Mutating a minibinder against a bacterial AIG2 family protein

Target sequence: MLHWYFAYGSNLDTGRLEDRVGRRNIEWRLARLDGYRLSFDKPANDGSGYAMVVPEKGHTVHGVLYTLQDHELEKLDKHEGAHKRQYVRRTITVTTHEGDSISAECYFAVSPSSGLRPRRVYLDLIINGAKGHNLSPAYIEWLQSLTAVDD

Starting binder sequence: MEKEEVKEILKRMFKLVNDFHQDAEHAINYLFLNVGKNNPEIRKALYELEDMFVDYSDRVEDILERIAKAAGVDDDEDLFRIR

In silico complex, binder last:
């Protein structure tokens, strides 16, 4: 059974996504999640933050939709720590670049904090994935304007 | 009390496992970006490392959860959130 998965973090890099689920040439499309803002408030062990999405009217998270099989989503659940209550997977509606509304699986942080910033290497991974998929130039510029805890 | 001390020890073990995994992920991300992105051999090795750390973390935490349950301390939601 196939599902759409909406990526906004490290899985923006298709190669990383494919490696994590163990399949090549996974179908993808550009998409956006309206009414949410990208933040870095999922706590890491070093006081930095991992990517998450927060409801916020008037904002948009840009990302990539991938077609995944059930067992591939289960592999992602392990990487995202879903059974460890790190992230929870929920179905949400995203809009493709072409304007289609699609129901997709998306990870949400379970216990977010506030005021956190990503590590440079983690933020750079996200920026690199965004560039690799040619996400909107304004979104990429915004990502590049963010500061990391170790700058 | 005895149960409170057991909870504290288990919290420390969960934290140790989580810290090890997160530190490994940061290192893997660095290697991916700087030496692995365009080198298939290095990339394959980094995937194997990542999978190993995920499996290690899962297996250890599953055992810790079983210990918590058998010891009657698995009702503390904070035990499983420290990571």
């Amino acid at each position: 059974m196939l599902h759409w998965y909406f990526a906004y973090g490290s899985n923006l890099d298709t190669g990383r996504l494919e490696d994590r689920v163990g399949r090549r040439n996974i179908e993808w499309r550009l998409a956006r999640l309206d009414g949410y803002r990208l933040s870095f408030d999922k706590p890491a062990n070093d006081g930095s933050g991992y990517a998450m999405v927060v409801p916020e009217k008037g904002h948009t998270v840009h990302g990539v939709l991938y077609t995944l099989q059930d067992h591939e989503l289960e592999k992602l659940d392990k990487h995202e720590g879903a059974h460890k209550r790190q992230y929870v997977r929920r179905t949400i509606t995203v809009t493709t670049h072409e304007g289609d509304s699609i129901s997709a699986e998306c990870y949400f942080a379970v216990s977010p904090s506030s005021g956190l910033r990503p590590r440079r290497v983690y933020l750079d991974l996200i920026i690199n994935g965004a560039k690799g998929h040619n996400l909107s130039p304004a979104y990429i510029e915004w990502l590049q304007s963010l500061t990391a805890v170790d700058d | 009390m005895e149960k409170e001390e057991v909870k504290e020890i288990l919290k420390r073990m969960f934290k140790l496992v989580n810290d090890f995994h997160q530190d490994a992920e940061h290192a893997i991300n660095y290697l991916f970006l700087n030496v692995g992105k365009n080198n298939p051999e290095i990339r394959k090795a980094l995937y194997e490392l990542e999978d190993m750390f995920v499996d290690y973390s899962d297996r250890v935490e599953d055992i810790l959860e079983r210990i918590a349950k058998a010891a009657g301390v698995d009702d503390d939601e904070d035990l499983f959130r420290i990571r």

All structures and binding outcomes described here come from computational prediction, and none has been measured.

1. Binder D55, in helix 2, only grazes target K78. What does the charge reversal D55K do? Result: Predicted affinity is essentially unchanged, and the starting design remains the parent. The lysine makes no lasting contact with the target, which suggests that this position lies at the margin of the interface.

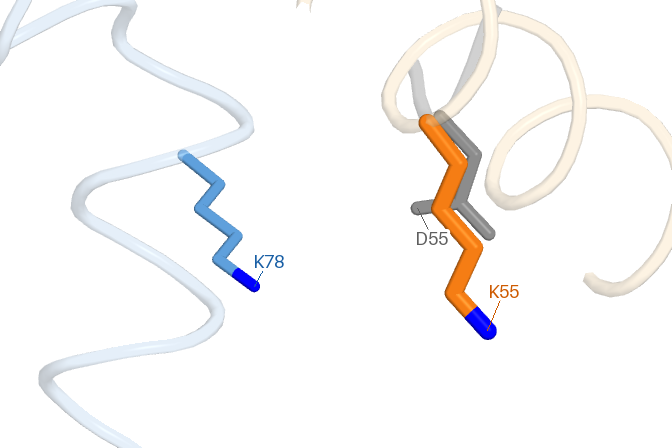
D55K beside target K78, with the old side chain in gray, the new one in orange and target residues in blue. Here and below, any dashes link polar atoms that lie close in one sampled model; the description keeps to bonds found in a majority of the models.

2. In helix 2, binder R43 forms a salt bridge with target D19 near the like-charged R24, while binder E50 pairs with target R16 and R20 and rests against R20 and H79. How does R43E/E50W fare? Result: Predicted binding is weaker, and the mutant cannot be placed reliably on the target. Both mutations remove favorable charge pairs, so either or both could be responsible.

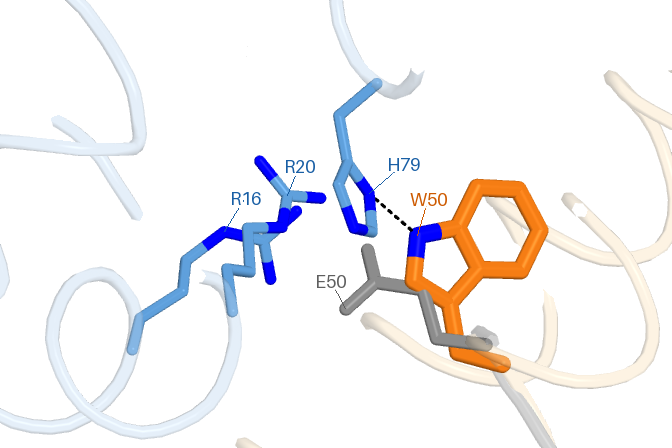
E50W with target R16, R20 and H79.

3. Binder D19, in helix 1, hydrogen-bonds to and lies against target N45, and binder E61, in helix 2, leans on target K84 and forms a salt bridge with it. What follows from D19N/E61I? Result: Predicted affinity holds steady, and the parent stays. The asparagine keeps both interactions with N45, and the isoleucine still touches K84. Binder H21 gains a hydrogen bond to K84 as binder S57 loses one. Neither negative charge appears essential, although such shifts could mask a cost.

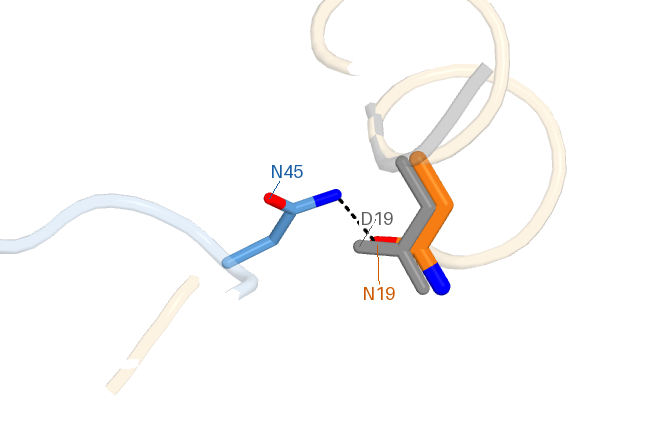
D19N with target N45.

4. Binder R81 sits in the C-terminal loop, close to the like-charged target R85. What is the effect of R81E? Result: Predicted binding is about the same, so the mutation is not kept. The glutamate finds no steady partner. The original repulsion may matter little in a loop that can move away.

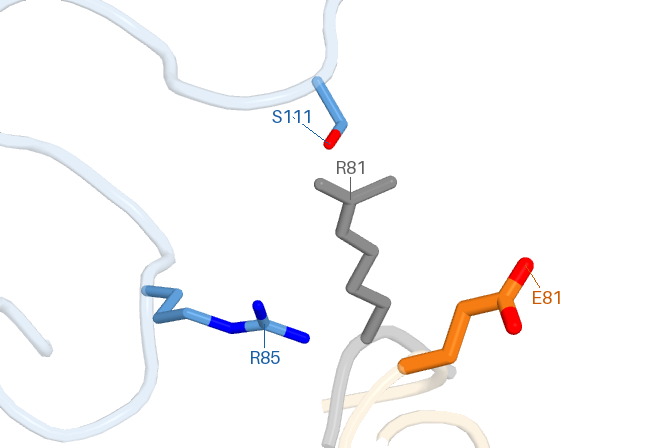
R81E with target R85 and S111.

5. Binder Q22, in helix 1, nestles against target A44 and N45 and hydrogen-bonds to the N45 backbone, while binder D55 lightly touches target K78. What happens with Q22N/D55S? Result: The pair is predicted to impair binding. The asparagine bonds to target Y50 instead, the serine bonds to K78, and binder D19 loses its packing on N45. Since position 55 tolerates lysine, the shorter reach at 22 is the likelier cause, though it is not tested alone.

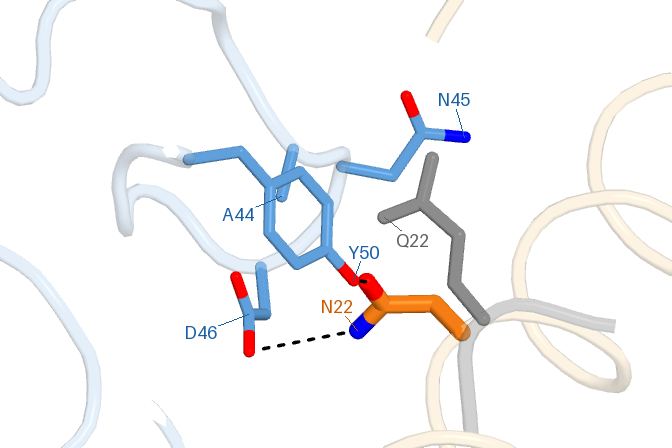
Q22N with target A44, N45, D46 and Y50.

6. Binder D19 hydrogen-bonds to target N45, and binder D55 skims target K78. What if both acids are lengthened, in D19E/D55E? Result: Predicted affinity is lower, with no trustworthy model of the complex. Position 19 accepts the similarly sized asparagine, so extra length may spoil the fit against N45, but a contribution from D55E cannot be excluded.

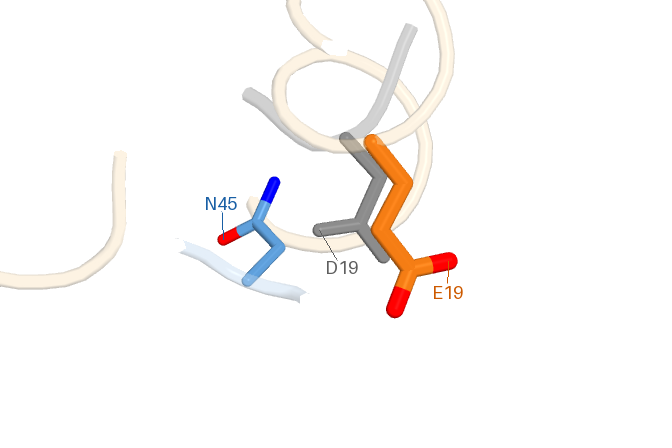
D19E with target N45.

7. Binder D23, in helix 1, brushes target N45, and binder S57, in helix 2, hydrogen-bonds to target K84. How does D23Y/S57A compare with the parent? Result: Binding is predicted to be weaker, and the binder's placement becomes uncertain. Mutant 3 loses the S57 bond without a net penalty, which hints that the bulky tyrosine near N45 is the problem. The two effects are not separated.

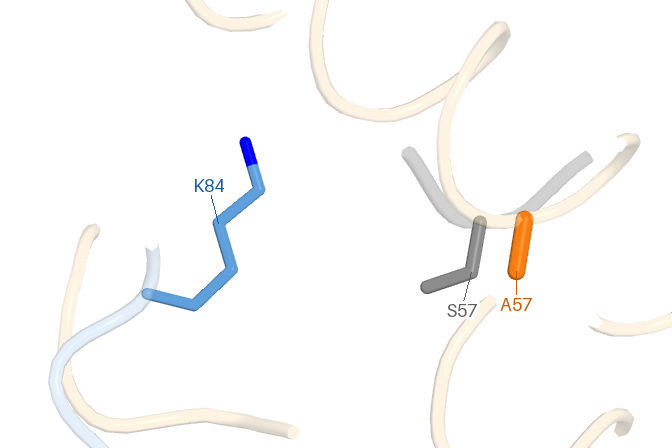
S57A with target K84.

8. Binder R43 pairs with target D19 near R24, and binder D55 makes glancing contact with target K78. What comes of making both neutral, in R43N/D55T? Result: There is no real change in predicted affinity, and the parent stands. The asparagine scarcely reaches target D19, and the threonine has no regular partner. The salt bridge seems dispensable, perhaps because removing the arginine also relieves repulsion from R24.

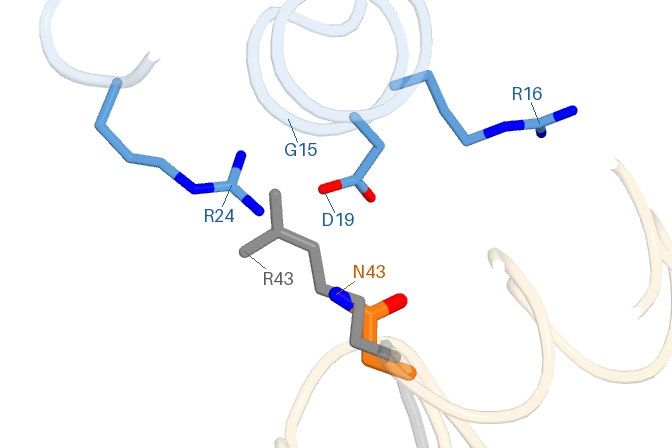
R43N with target G15, R16, D19 and R24.

9. Binder Q22 fits against target A44 and N45, and binder E77, in the C-terminal loop, forms a salt bridge with target R85. What does Q22H/E77Y do? Result: This mutant is predicted to impair binding and yields no dependable bound arrangement. Both mutants that replace Q22 fare worse, consistent with glutamine suiting the N45 backbone, although losing the charge pair with R85 could also matter.

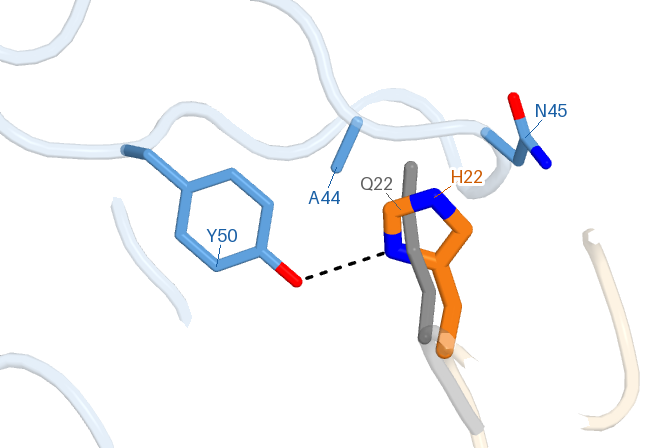
Q22H with target A44, N45 and Y50.

10. Binder E50 bridges target R16 and R20 and touches H79. What happens with E50Y alone? Result: Predicted affinity is lower, and the prediction does not settle on a convincing complex. This time the loss belongs to one position. A large neutral ring probably cannot replace a carboxylate between arginines, which would also fit the result for the mutant containing E50W.

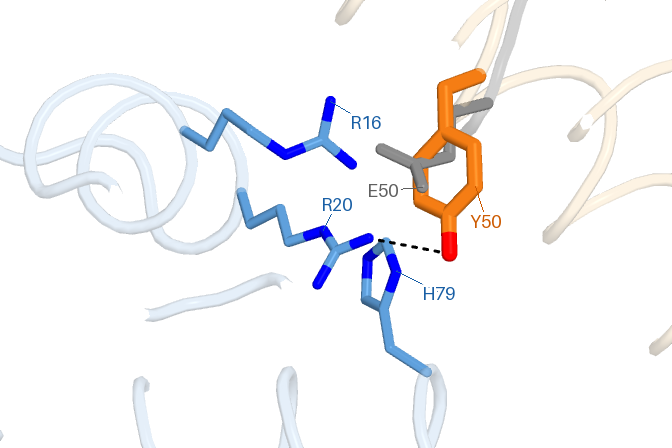
E50Y with target R16, R20 and H79.

11. Binder F32, in helix 1, lies against target R16 and L125. How does F32E fare? Result: Predicted binding is level with the parent, which is retained. The glutamate forms a salt bridge with R16, but it sits near the like-charged target D13, and binder E50 loses its own bridge to R16. The gain and the losses plausibly cancel.

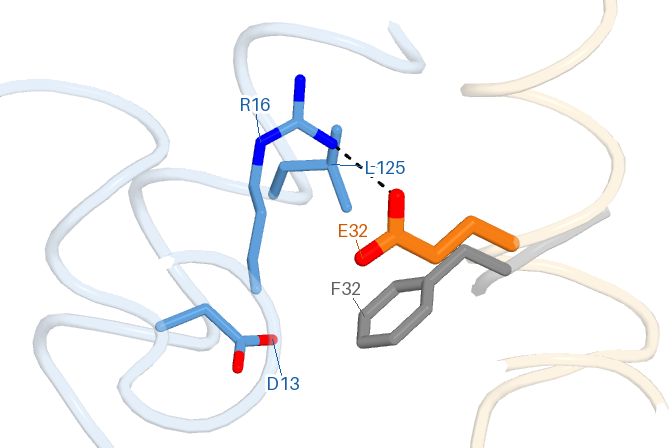
F32E with target D13, R16 and L125.

12. At the same site, where binder F32 rests on target R16 and L125, what does F32Y do? Result: Predicted affinity is higher, and this mutant becomes the parent. The ring keeps both contacts and now also touches and hydrogen-bonds to target D13, although binder V54 slips off target H79. The hydroxyl likely supplies a donor for D13 that neither phenylalanine nor glutamate offers.

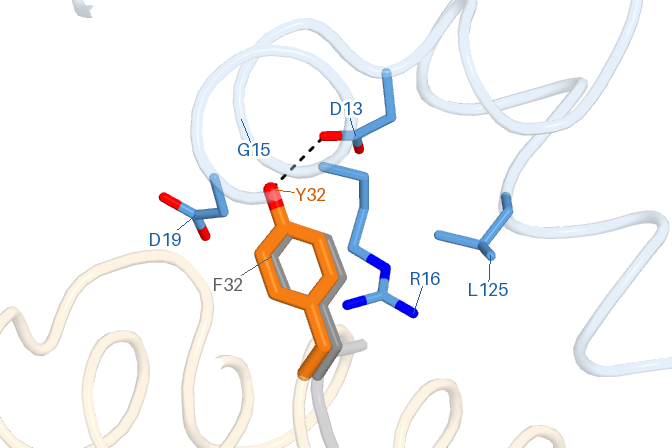
F32Y with target D13, G15, R16, D19 and L125.

13. In the new parent, binder E25, in helix 1, forms salt bridges with target R16 and R20, and binder K37, in the following loop, just reaches target D13 and N128. What is the effect of E25W/K37E? Result: Predicted affinity stays about where it was, and neither mutation is carried forward. The tryptophan settles against target S10, Y50 and Y122, while the glutamate bonds to N128 but lies near the negative D13. New packing may make up for the lost charge pairs.

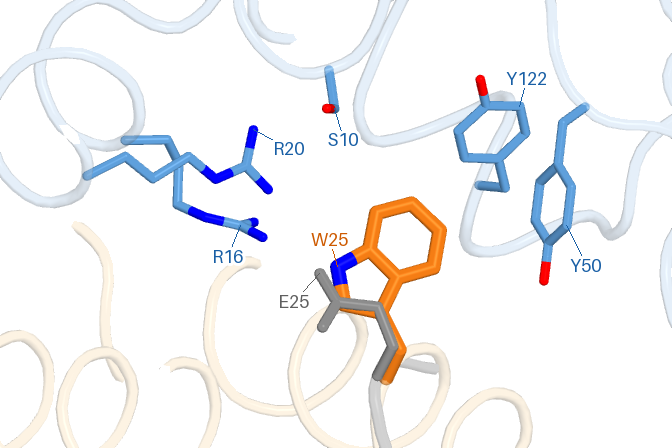
E25W with target S10, R16, R20, Y50 and Y122.

14. Binder N18, in helix 1, has no persistent contact with the target. What does the longer amide of N18Q do? Result: Predicted binding is neither stronger nor weaker, and the parent stays. The glutamine hydrogen-bonds to target N45, but binder D19 loses its packing there, and the salt bridges from binder E25 to target R20 and binder D58 to target K78 disappear. The new bond seems to be only a trade.

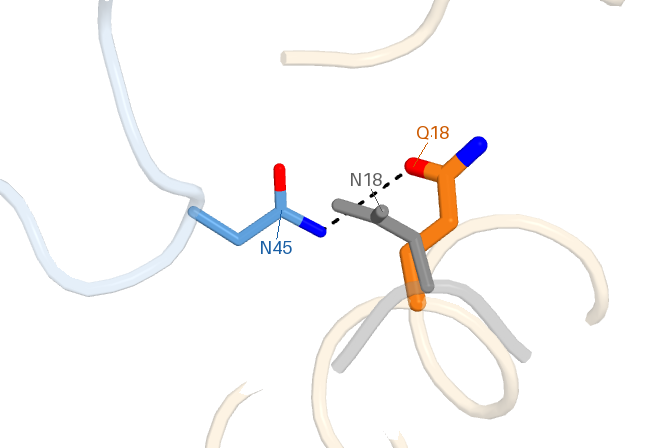
N18Q with target N45.

15. Binder E61 lies against target K84 and pairs with its charge, while binder I82, in the C-terminal loop, makes no steady contact. What follows from E61S/I82V? Result: The pair is predicted to improve binding and joins F32Y in the parent. The serine still touches K84, and the valine has no regular partner. Binder H21 now rests on target H79 and hydrogen-bonds to its backbone and to K84, while binder D55 and D58 lose their salt bridges to target K78. A smaller residue at 61 may let H21 settle in, but neither mutation is tested alone.

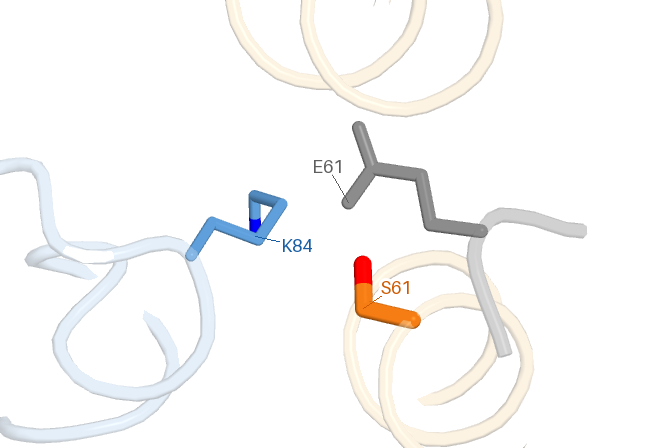
E61S with target K84.

16. Binder N29, in helix 1, hydrogen-bonds to target R16 and touches L125, while binder R83, at the C-terminus, has no stable contact in this parent. How does N29D/R83N fare? Result: Predicted binding is stronger, and both mutations enter the parent. The aspartate forms salt bridges with R16 and R20 and stays against L125. The asparagine lies on target P43 and A44 and hydrogen-bonds to Q86. Adding negative charge by the arginines and removing positive charge near target K84 are both plausible benefits, and their shares are unknown.

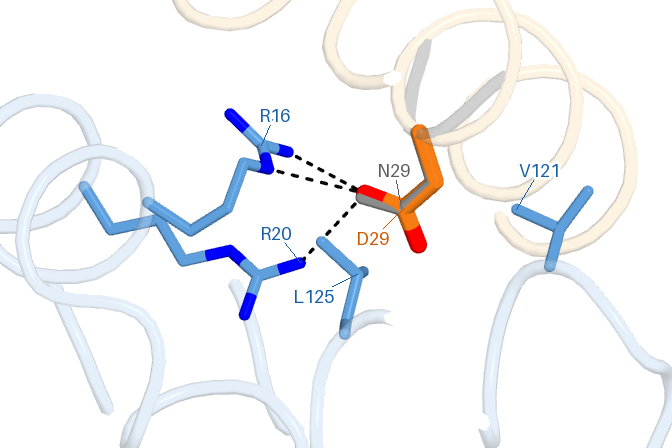
N29D with target R16, R20, V121 and L125.

17. Binder N18 now skirts target N45, K84 and Q86, and binder F80, in the C-terminal loop, rests on target K84 and R85. What happens with N18H/F80W? Result: Predicted affinity is lower, so the parent is kept. The histidine touches Q86, and the tryptophan retains only R85. Binder H21 loses its contacts with target H79 and its packing on K84, suggesting that one or both larger side chains disturb this corner.

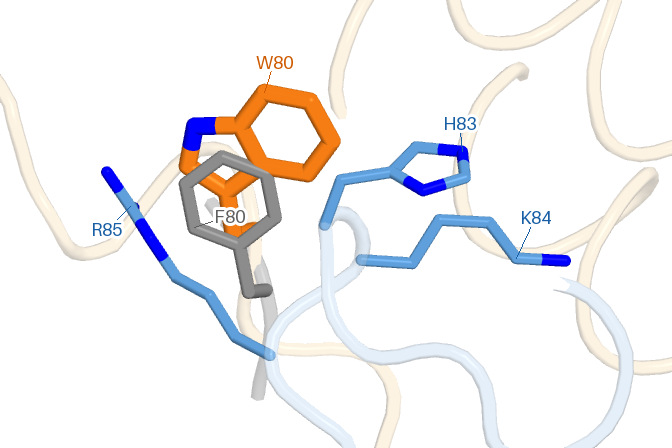
F80W with target H83, K84 and R85.

18. With binder F80 lying against target K84 and R85, what does F80Y do? Result: Predicted affinity is much the same, and the parent stands. The tyrosine touches only R85, and binder H21 loses its packing on K84. Binder D58 regains a salt bridge to target K78 but gives up a hydrogen bond to target H83. The hydroxyl finds no partner on the target, which may explain the lack of gain.

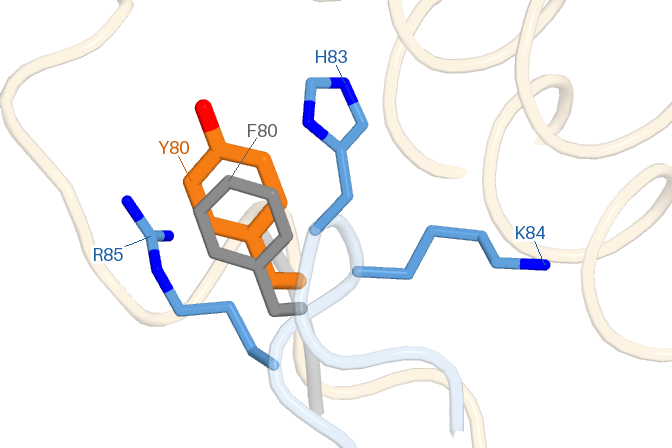
F80Y with target H83, K84 and R85.

The best design is mutant 16, which carries N29D/F32Y/E61S/I82V/R83N. Its predicted binding is far stronger than that of the starting design, and its interface is modelled with confidence.

Final binder sequence: MEKEEVKEILKRMFKLVNDFHQDAEHAIDYLYLNVGKNNPEIRKALYELEDMFVDYSDRVSDILERIAKAAGVDDDEDLFRVN

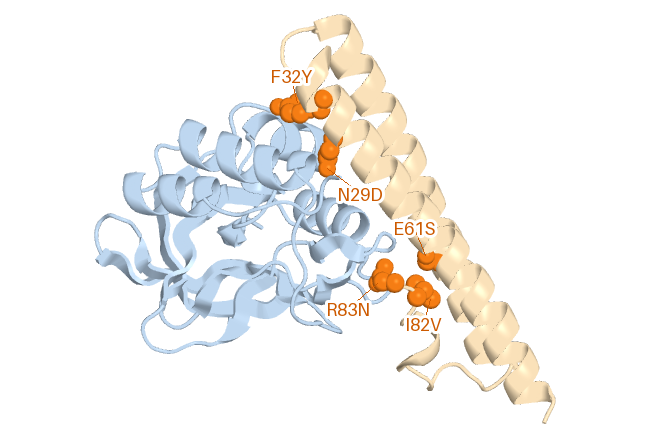
The final complex, with the target in pale blue, the binder in pale orange and side chains that differ from the start as orange spheres.

What does this target want from a binder? The predictions favor acidic side chains facing target R16 and R20, with glutamate at binder position 50 the best supported and aspartate at 29 part of a favorable pair. Next to them, they favor tyrosine at binder 32, which packs on target R16 and L125 while bonding to D13. Binder H26, Y30 and L33 cover target V121 in the model, though they are never mutated.

Around target A44 and N45, the predictions favor compact polar residues: aspartate or asparagine at binder 19, glutamine at 22 and aspartate at 23. Along target H79 to Q86, they favor an arrangement with binder H21 against H79 and K84, serine at 61, phenylalanine or tyrosine at 80 and asparagine at 83. Most of these preferences rest on paired mutations and are less certain.

The clearest thing to avoid, by these predictions, is an aromatic ring in place of binder E50. Replacing Q22, adding length or bulk near target N45, and enlarging binder 18 and 80 together also appear unfavorable. Charge reversals at binder 55 and 81 make little predicted difference, and a new hydrogen bond or salt bridge may bring nothing when it displaces an existing contact.